The target is a Rid family hydrolase.

Target sequence: MKEGPHIWVSGTVAVGEDGQPFAPGDMEAQTRRCLEIIEAALKKLGADMRHVRRTRVFVTDMSAEAQAAFARAHSAVFGDCPPASALYGISALAGPDFLVEVEADAYLAADA

Starting nanobody, numbered sequentially rather than by an antibody scheme: QVQLVESGGGLVQAGGSLRLSCAASESLSSNWEVGWFRQAPGPEREFVATINWSGDSIYYRNSVKGRFTISRDNAKNTVYLQMNNMKPEDTAVYYCAAFYFGSGGAREFRYYWGQGTQVTVSS

All structures and effects on binding described here are computed predictions, not measurements.

## Variant 1: position 105

Binder glycine 105, in CDR3 and grazing target Leu87 and Tyr88, is mutated to tyrosine. The variant's predicted affinity stays about level with the starting design, which remains the current lead. Tyr105 only brushes those residues and target Gly89, so its ring probably adds little.

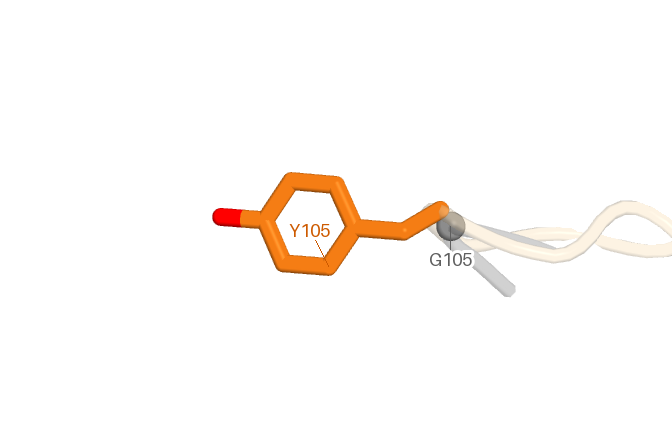
Glycine 105 to tyrosine, old residue gray and new orange, with no target residue (blue in other close-ups) near enough to draw. Dashes in these pictures mark polar contacts in a single prediction; the text goes by what most predictions agree on, which may be fewer bonds.

## Variant 2: positions 101, 109 and 111

The CDR3 mutations are phenylalanine 101 to valine, phenylalanine 109 to proline and tyrosine 111 to glycine. The original rings cover a target patch including Phe70, Ala71, Ser75 and Leu87. The mutant is expected to bind far less avidly than the current lead. No reliable complex emerges. Lost aromatic packing is a plausible cause, as is proline's inability to donate a backbone hydrogen bond to target Ser85.

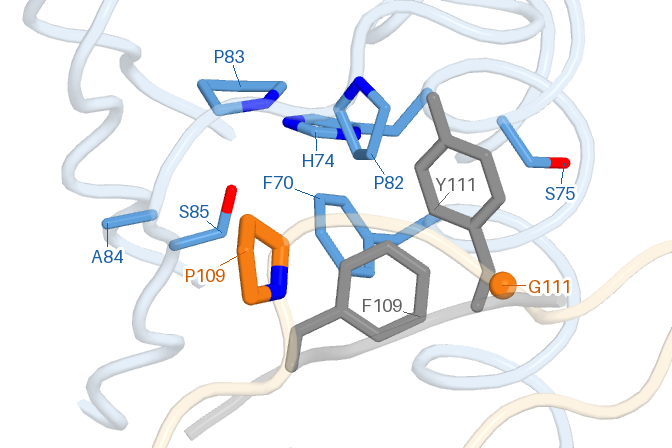
Phenylalanine 109 to proline and tyrosine 111 to glycine, overlaid on the earlier pose near target Phe70, His74, Pro82 and Ser85.

## Variant 3: position 101

Binder phenylalanine 101, which rests against target Gln67, Phe70, Ala71 and Leu87, is mutated to methionine. Under this mutation, computed affinity goes down sharply. The binder cannot be placed with confidence, suggesting that a flexible hydrophobic chain is no substitute for the flat, rigid ring.

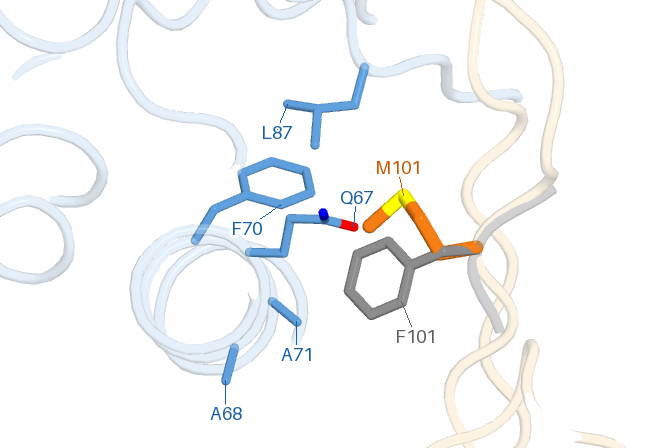
Phenylalanine 101 to methionine, with target Gln67, Phe70, Ala71 and Leu87.

## Variant 4: positions 107, 108 and 109

The binder mutations are arginine 107 to tyrosine, glutamate 108 to arginine and phenylalanine 109 to tryptophan. Arg107 hydrogen-bonds to target Gln67 and Leu87, Glu108 is peripheral, and Phe109 meets target Phe70, Ala71, His74 and Ser85. Placed in the current lead, the set shifts predicted binding very unfavorably. No dependable pose results; tryptophan may crowd its site, but the individual effects cannot be separated.

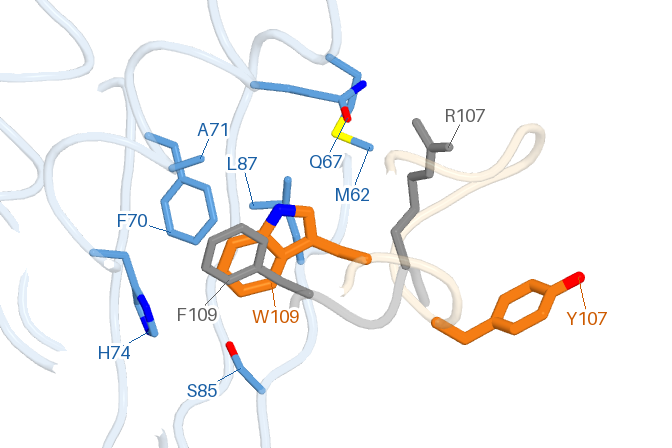
Phenylalanine 109 to tryptophan and arginine 107 to tyrosine, with target Met62, Gln67, Phe70 and His74.

## Variant 5: positions 101, 107 and 108

Modeled here are binder phenylalanine 101 to tyrosine, arginine 107 to isoleucine and glutamate 108 to histidine, the first two at contacts with target Gln67 and Leu87. Together they appear to impair binding severely relative to the current lead. The binding mode is again uncertain, perhaps because a hydroxyl enters a nonpolar contact while arginine's polar tip disappears.

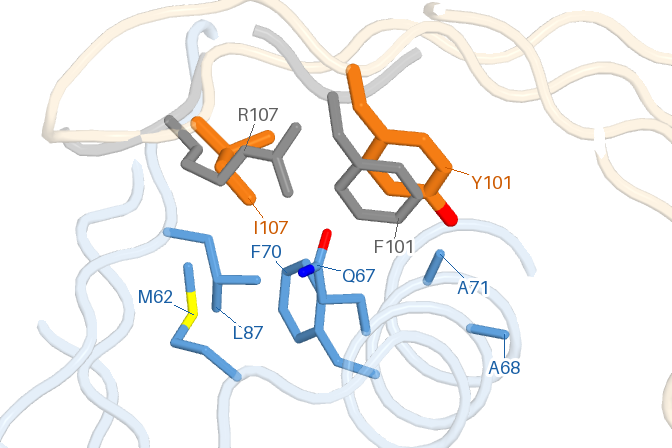
Arginine 107 to isoleucine and phenylalanine 101 to tyrosine, with target Met62, Gln67, Ala71 and Leu87.

## Variant 6: position 111

Binder tyrosine 111 is mutated to valine. The tyrosine lies on target Ser75, Gly79 and Pro82 and hydrogen-bonds to the Gly79 backbone. Compared with the current lead, the mutation produces tighter predicted binding and is carried forward. Val111 keeps only the Pro82 contact, but binder Phe37 gains target Ser75 and Ala76, and binder Tyr59 gains target Arg72. The smaller residue may let the nanobody settle closer to that helix.

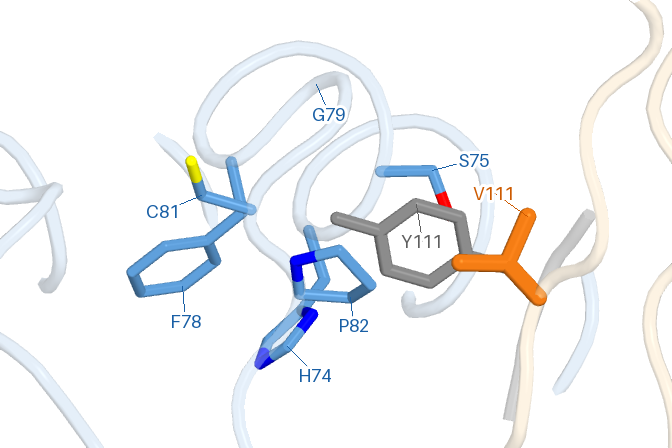
Tyrosine 111 to valine, with target Ser75, Gly79 and Pro82.

## Variant 7: positions 50, 53 and 105

Threonine 50 to aspartate and tryptophan 53 to histidine, both in CDR2, accompany glycine 105 to tyrosine. Thr50 grazes target Arg72, Trp53 has no stable contact, and Gly105 is peripheral. The variant's predicted affinity rises above the current lead, and all three mutations are kept. Asp50 forms a salt bridge with Arg72, while His53 and Tyr105 add no contacts. The charge pair is the likeliest explanation, although no variant isolates it.

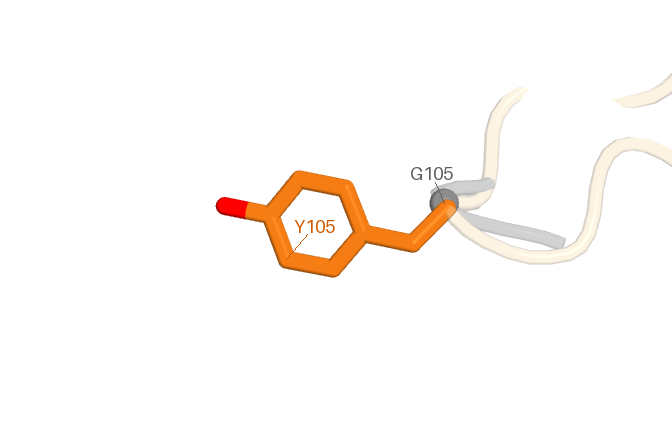
Glycine 105 to tyrosine, with no target residue close enough to draw.

## Variant 8: positions 33, 99 and 106

Glutamate 33 to methionine in CDR1 joins phenylalanine 99 to leucine and alanine 106 to leucine in CDR3. Glu33 skims target Ala64 and Ala68, Phe99 covers target Ala71 and Ser75, and Ala106 meets target Tyr88. The mutant is expected to bind much as the current lead does and is not retained. Met33 now presses on Ala68, but Leu99 loosens, Leu106 disengages, and binder Arg107 loses hydrogen bonds to target Met62 and Gln67. Gains and losses may cancel.

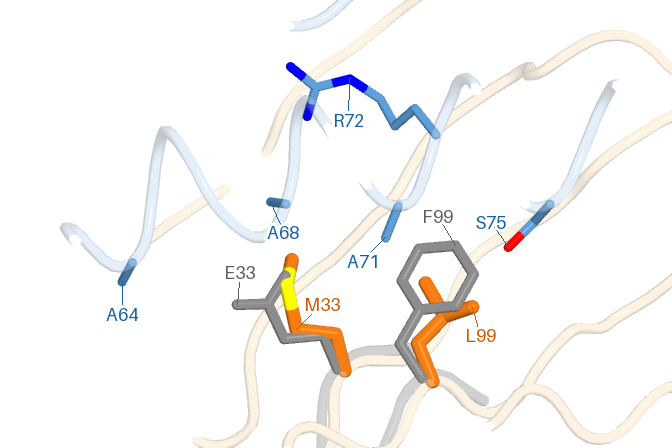
Phenylalanine 99 to leucine and glutamate 33 to methionine, with target Ala68, Ala71 and Ser75.

## Variant 9: positions 50, 109 and 111

The binder mutations are aspartate 50 to threonine, phenylalanine 109 to methionine and valine 111 to alanine. The old residues engage target Arg72, the Phe70 patch and Pro82, respectively. In the current lead, this combination causes a large unfavorable shift in computed binding. The salt bridge disappears, Met109 keeps its backbone bond but loses packing against target Ala71 and Ser85, and Ala111 falls short of Pro82. Any of these losses could contribute.

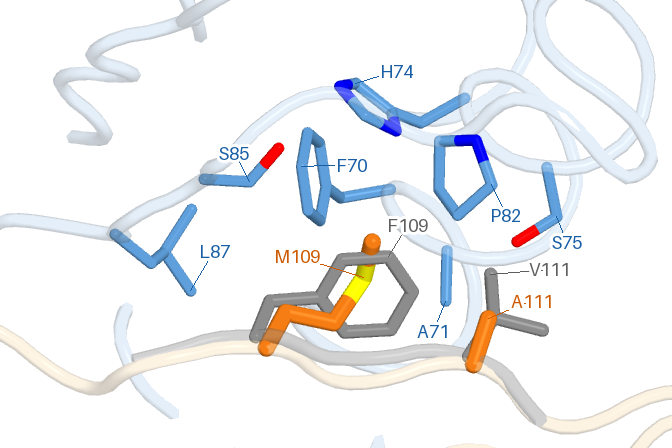
Phenylalanine 109 to methionine and valine 111 to alanine, with target Phe70, His74, Pro82 and Ser85.

## Variant 10: position 105

Modeled here is binder tyrosine 105 to isoleucine, at a glancing contact with target Leu87 and Tyr88. It appears to leave binding essentially unaffected, and the current lead keeps tyrosine. Isoleucine touches the same residues just as lightly, consistent with a tolerant position at the interface's edge.

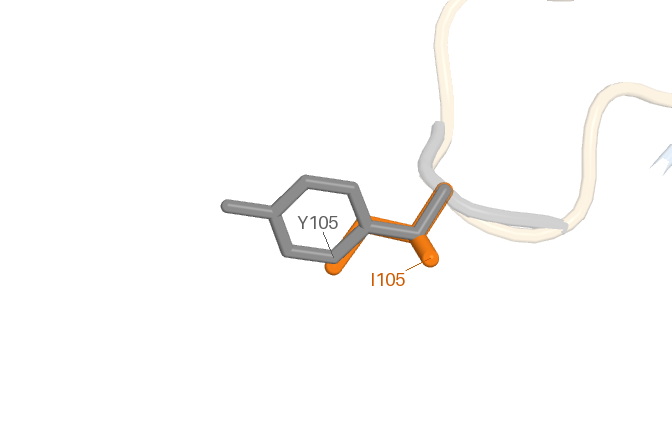
Tyrosine 105 to isoleucine, with no target residue within drawing range.

## Variant 11: position 109

Binder phenylalanine 109, seated against target Phe70, Ala71 and Ser85, is mutated to tyrosine. This produces looser predicted binding than the current lead. Tyr109 keeps those contacts, reaches target His74 and hydrogen-bonds to target Ser75, so the contacts do not explain the decline. Burying the hydroxyl may cost more than its bond returns.

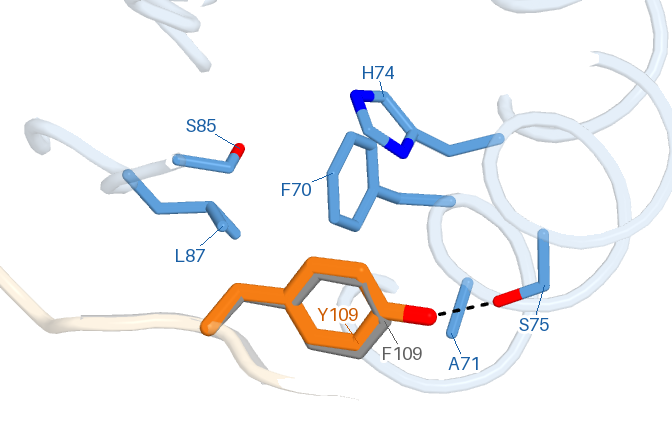
Phenylalanine 109 to tyrosine, with target Phe70, His74, Ser75 and Ser85.

## Variant 12: position 106

Binder alanine 106, which touches target Tyr88, is mutated to valine. The variant's predicted affinity exceeds that of the current lead, which it replaces. Val106 stays on Tyr88, binder Tyr105 gains a backbone hydrogen bond with target Gly89, and binder Phe101 and Phe109 regain target Leu87 and His74, respectively, although binder Arg107 loses its Leu87 packing. Valine favors extended backbones and may steady CDR3 along the target strand.

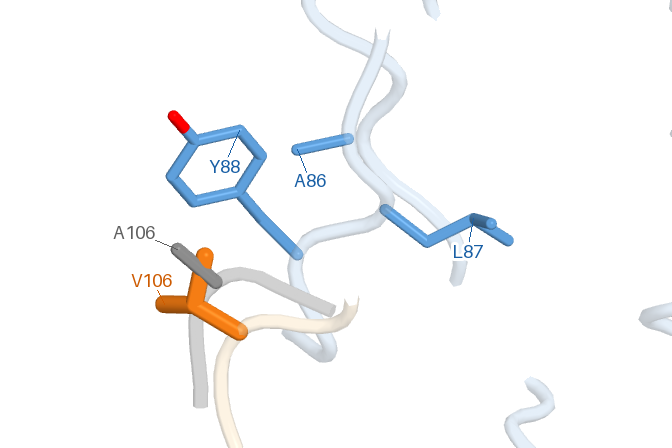
Alanine 106 to valine, with target Ala86, Leu87 and Tyr88.

## Variant 13: position 109

Binder phenylalanine 109 to tyrosine recurs, now alongside Val106, with the old ring contacting target Phe70, Ala71, His74 and Ser85. The mutant is expected to bind less avidly than the current lead. The hydrogen bond to target Ser75 forms again without evident benefit, supporting the inference that this site prefers a nonpolar ring.

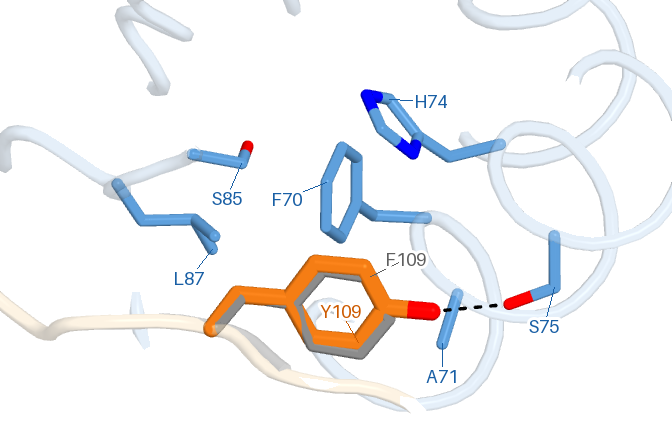
Phenylalanine 109 to tyrosine, with target Phe70, Ala71, His74 and Ser75.

## Variant 14: position 106

Binder valine 106, resting on target Tyr88, is mutated to tryptophan. Under this mutation, computed affinity falls far below the current lead. No credible complex forms, possibly because the bulky indole cannot fit beside the target strand.

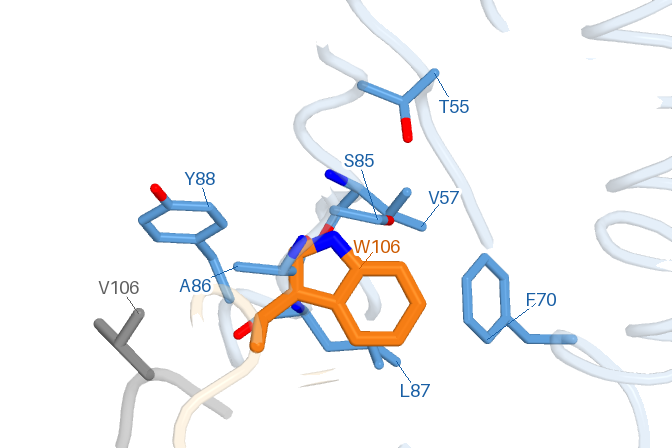
Valine 106 to tryptophan, overlaid on the earlier pose near target Thr55, Val57, Leu87 and Tyr88.

## Variant 15: positions 50, 105 and 111

Binder aspartate 50 to threonine, tyrosine 105 to glycine and valine 111 to tyrosine restore starting residues at contacts with target Arg72, Gly89 and Pro82, respectively. Placed in the current lead, they shift predicted binding very unfavorably. Tyr111 recovers its original contacts, but the salt bridge and Gly89 bond vanish, and binder Phe37 leaves target Ser75. The reverted positions evidently matter as a group.

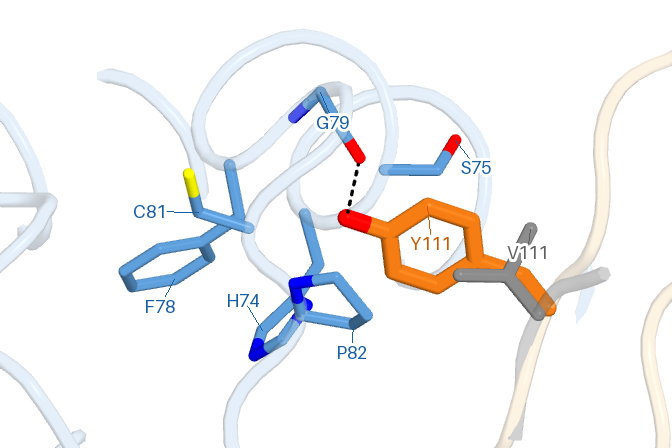
Valine 111 to tyrosine, with target Ser75, Gly79 and Pro82.

## Variant 16: position 107

Binder arginine 107, whose side chain hydrogen-bonds to target Gln67 and the Met62 backbone, is mutated to leucine. Compared with the current lead, this produces looser modeled binding. Leu107 lies against target Met62 and Leu87 and keeps the backbone bond to Leu87, but the side-chain bonds are gone, as is binder Tyr105's bond to target Gly89. Arginine's polar tip probably helps anchor the loop.

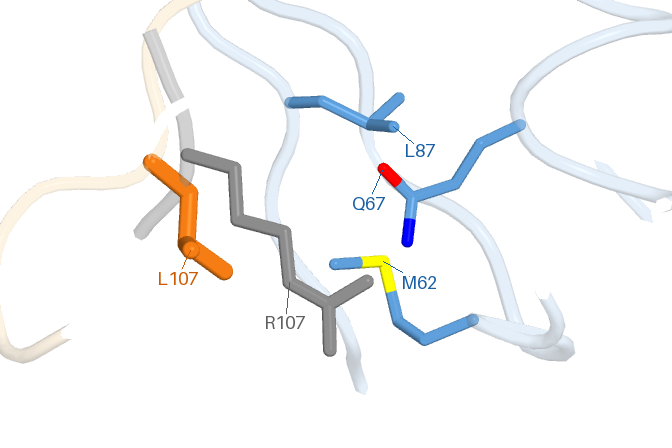
Arginine 107 to leucine, with target Met62, Gln67 and Leu87.

## What the predictions favor

The best design is variant 12, which carries Asp50, His53, Tyr105, Val106 and Val111 and is predicted to bind far better than the starting nanobody.

Final sequence: QVQLVESGGGLVQAGGSLRLSCAASESLSSNWEVGWFRQAPGPEREFVADINHSGDSIYYRNSVKGRFTISRDNAKNTVYLQMNNMKPEDTAVYYCAAFYFGSGYVREFRVYWGQGTQVTVSS

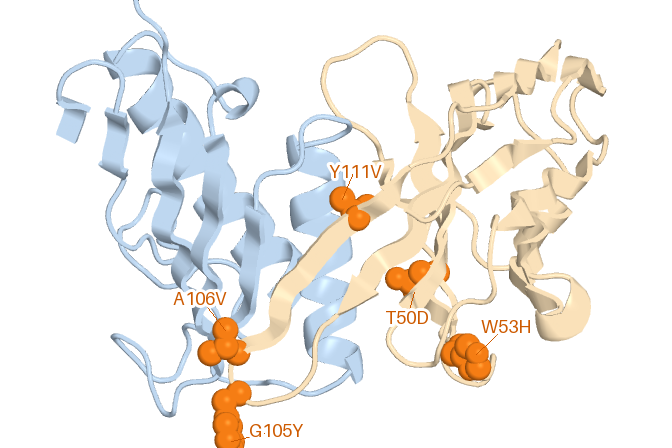
The final complex, with the target pale blue, the binder pale orange and the mutated side chains as orange spheres.

The predictions favor a CDR3 whose backbone at positions 105, 107 and 109 pairs with target Gly89, Leu87 and Ser85. Phenylalanines at binder 101 and 109 cover the adjoining helix around target Ala71, and arginine at binder 107 bonds to target Met62 and Gln67. Compact valines suit binder 106 and 111, against target Tyr88 and Pro82. Acidic binder residues meet the target's arginines, Asp50 with Arg72 and the unvaried Glu44 with Arg32, while the side chain at binder 105 appears to matter little.

The predictions disfavor methionine at binder 101, tryptophan at 106, leucine at 107 and tyrosine at 109 or 111, even though either tyrosine supplies an extra hydrogen bond.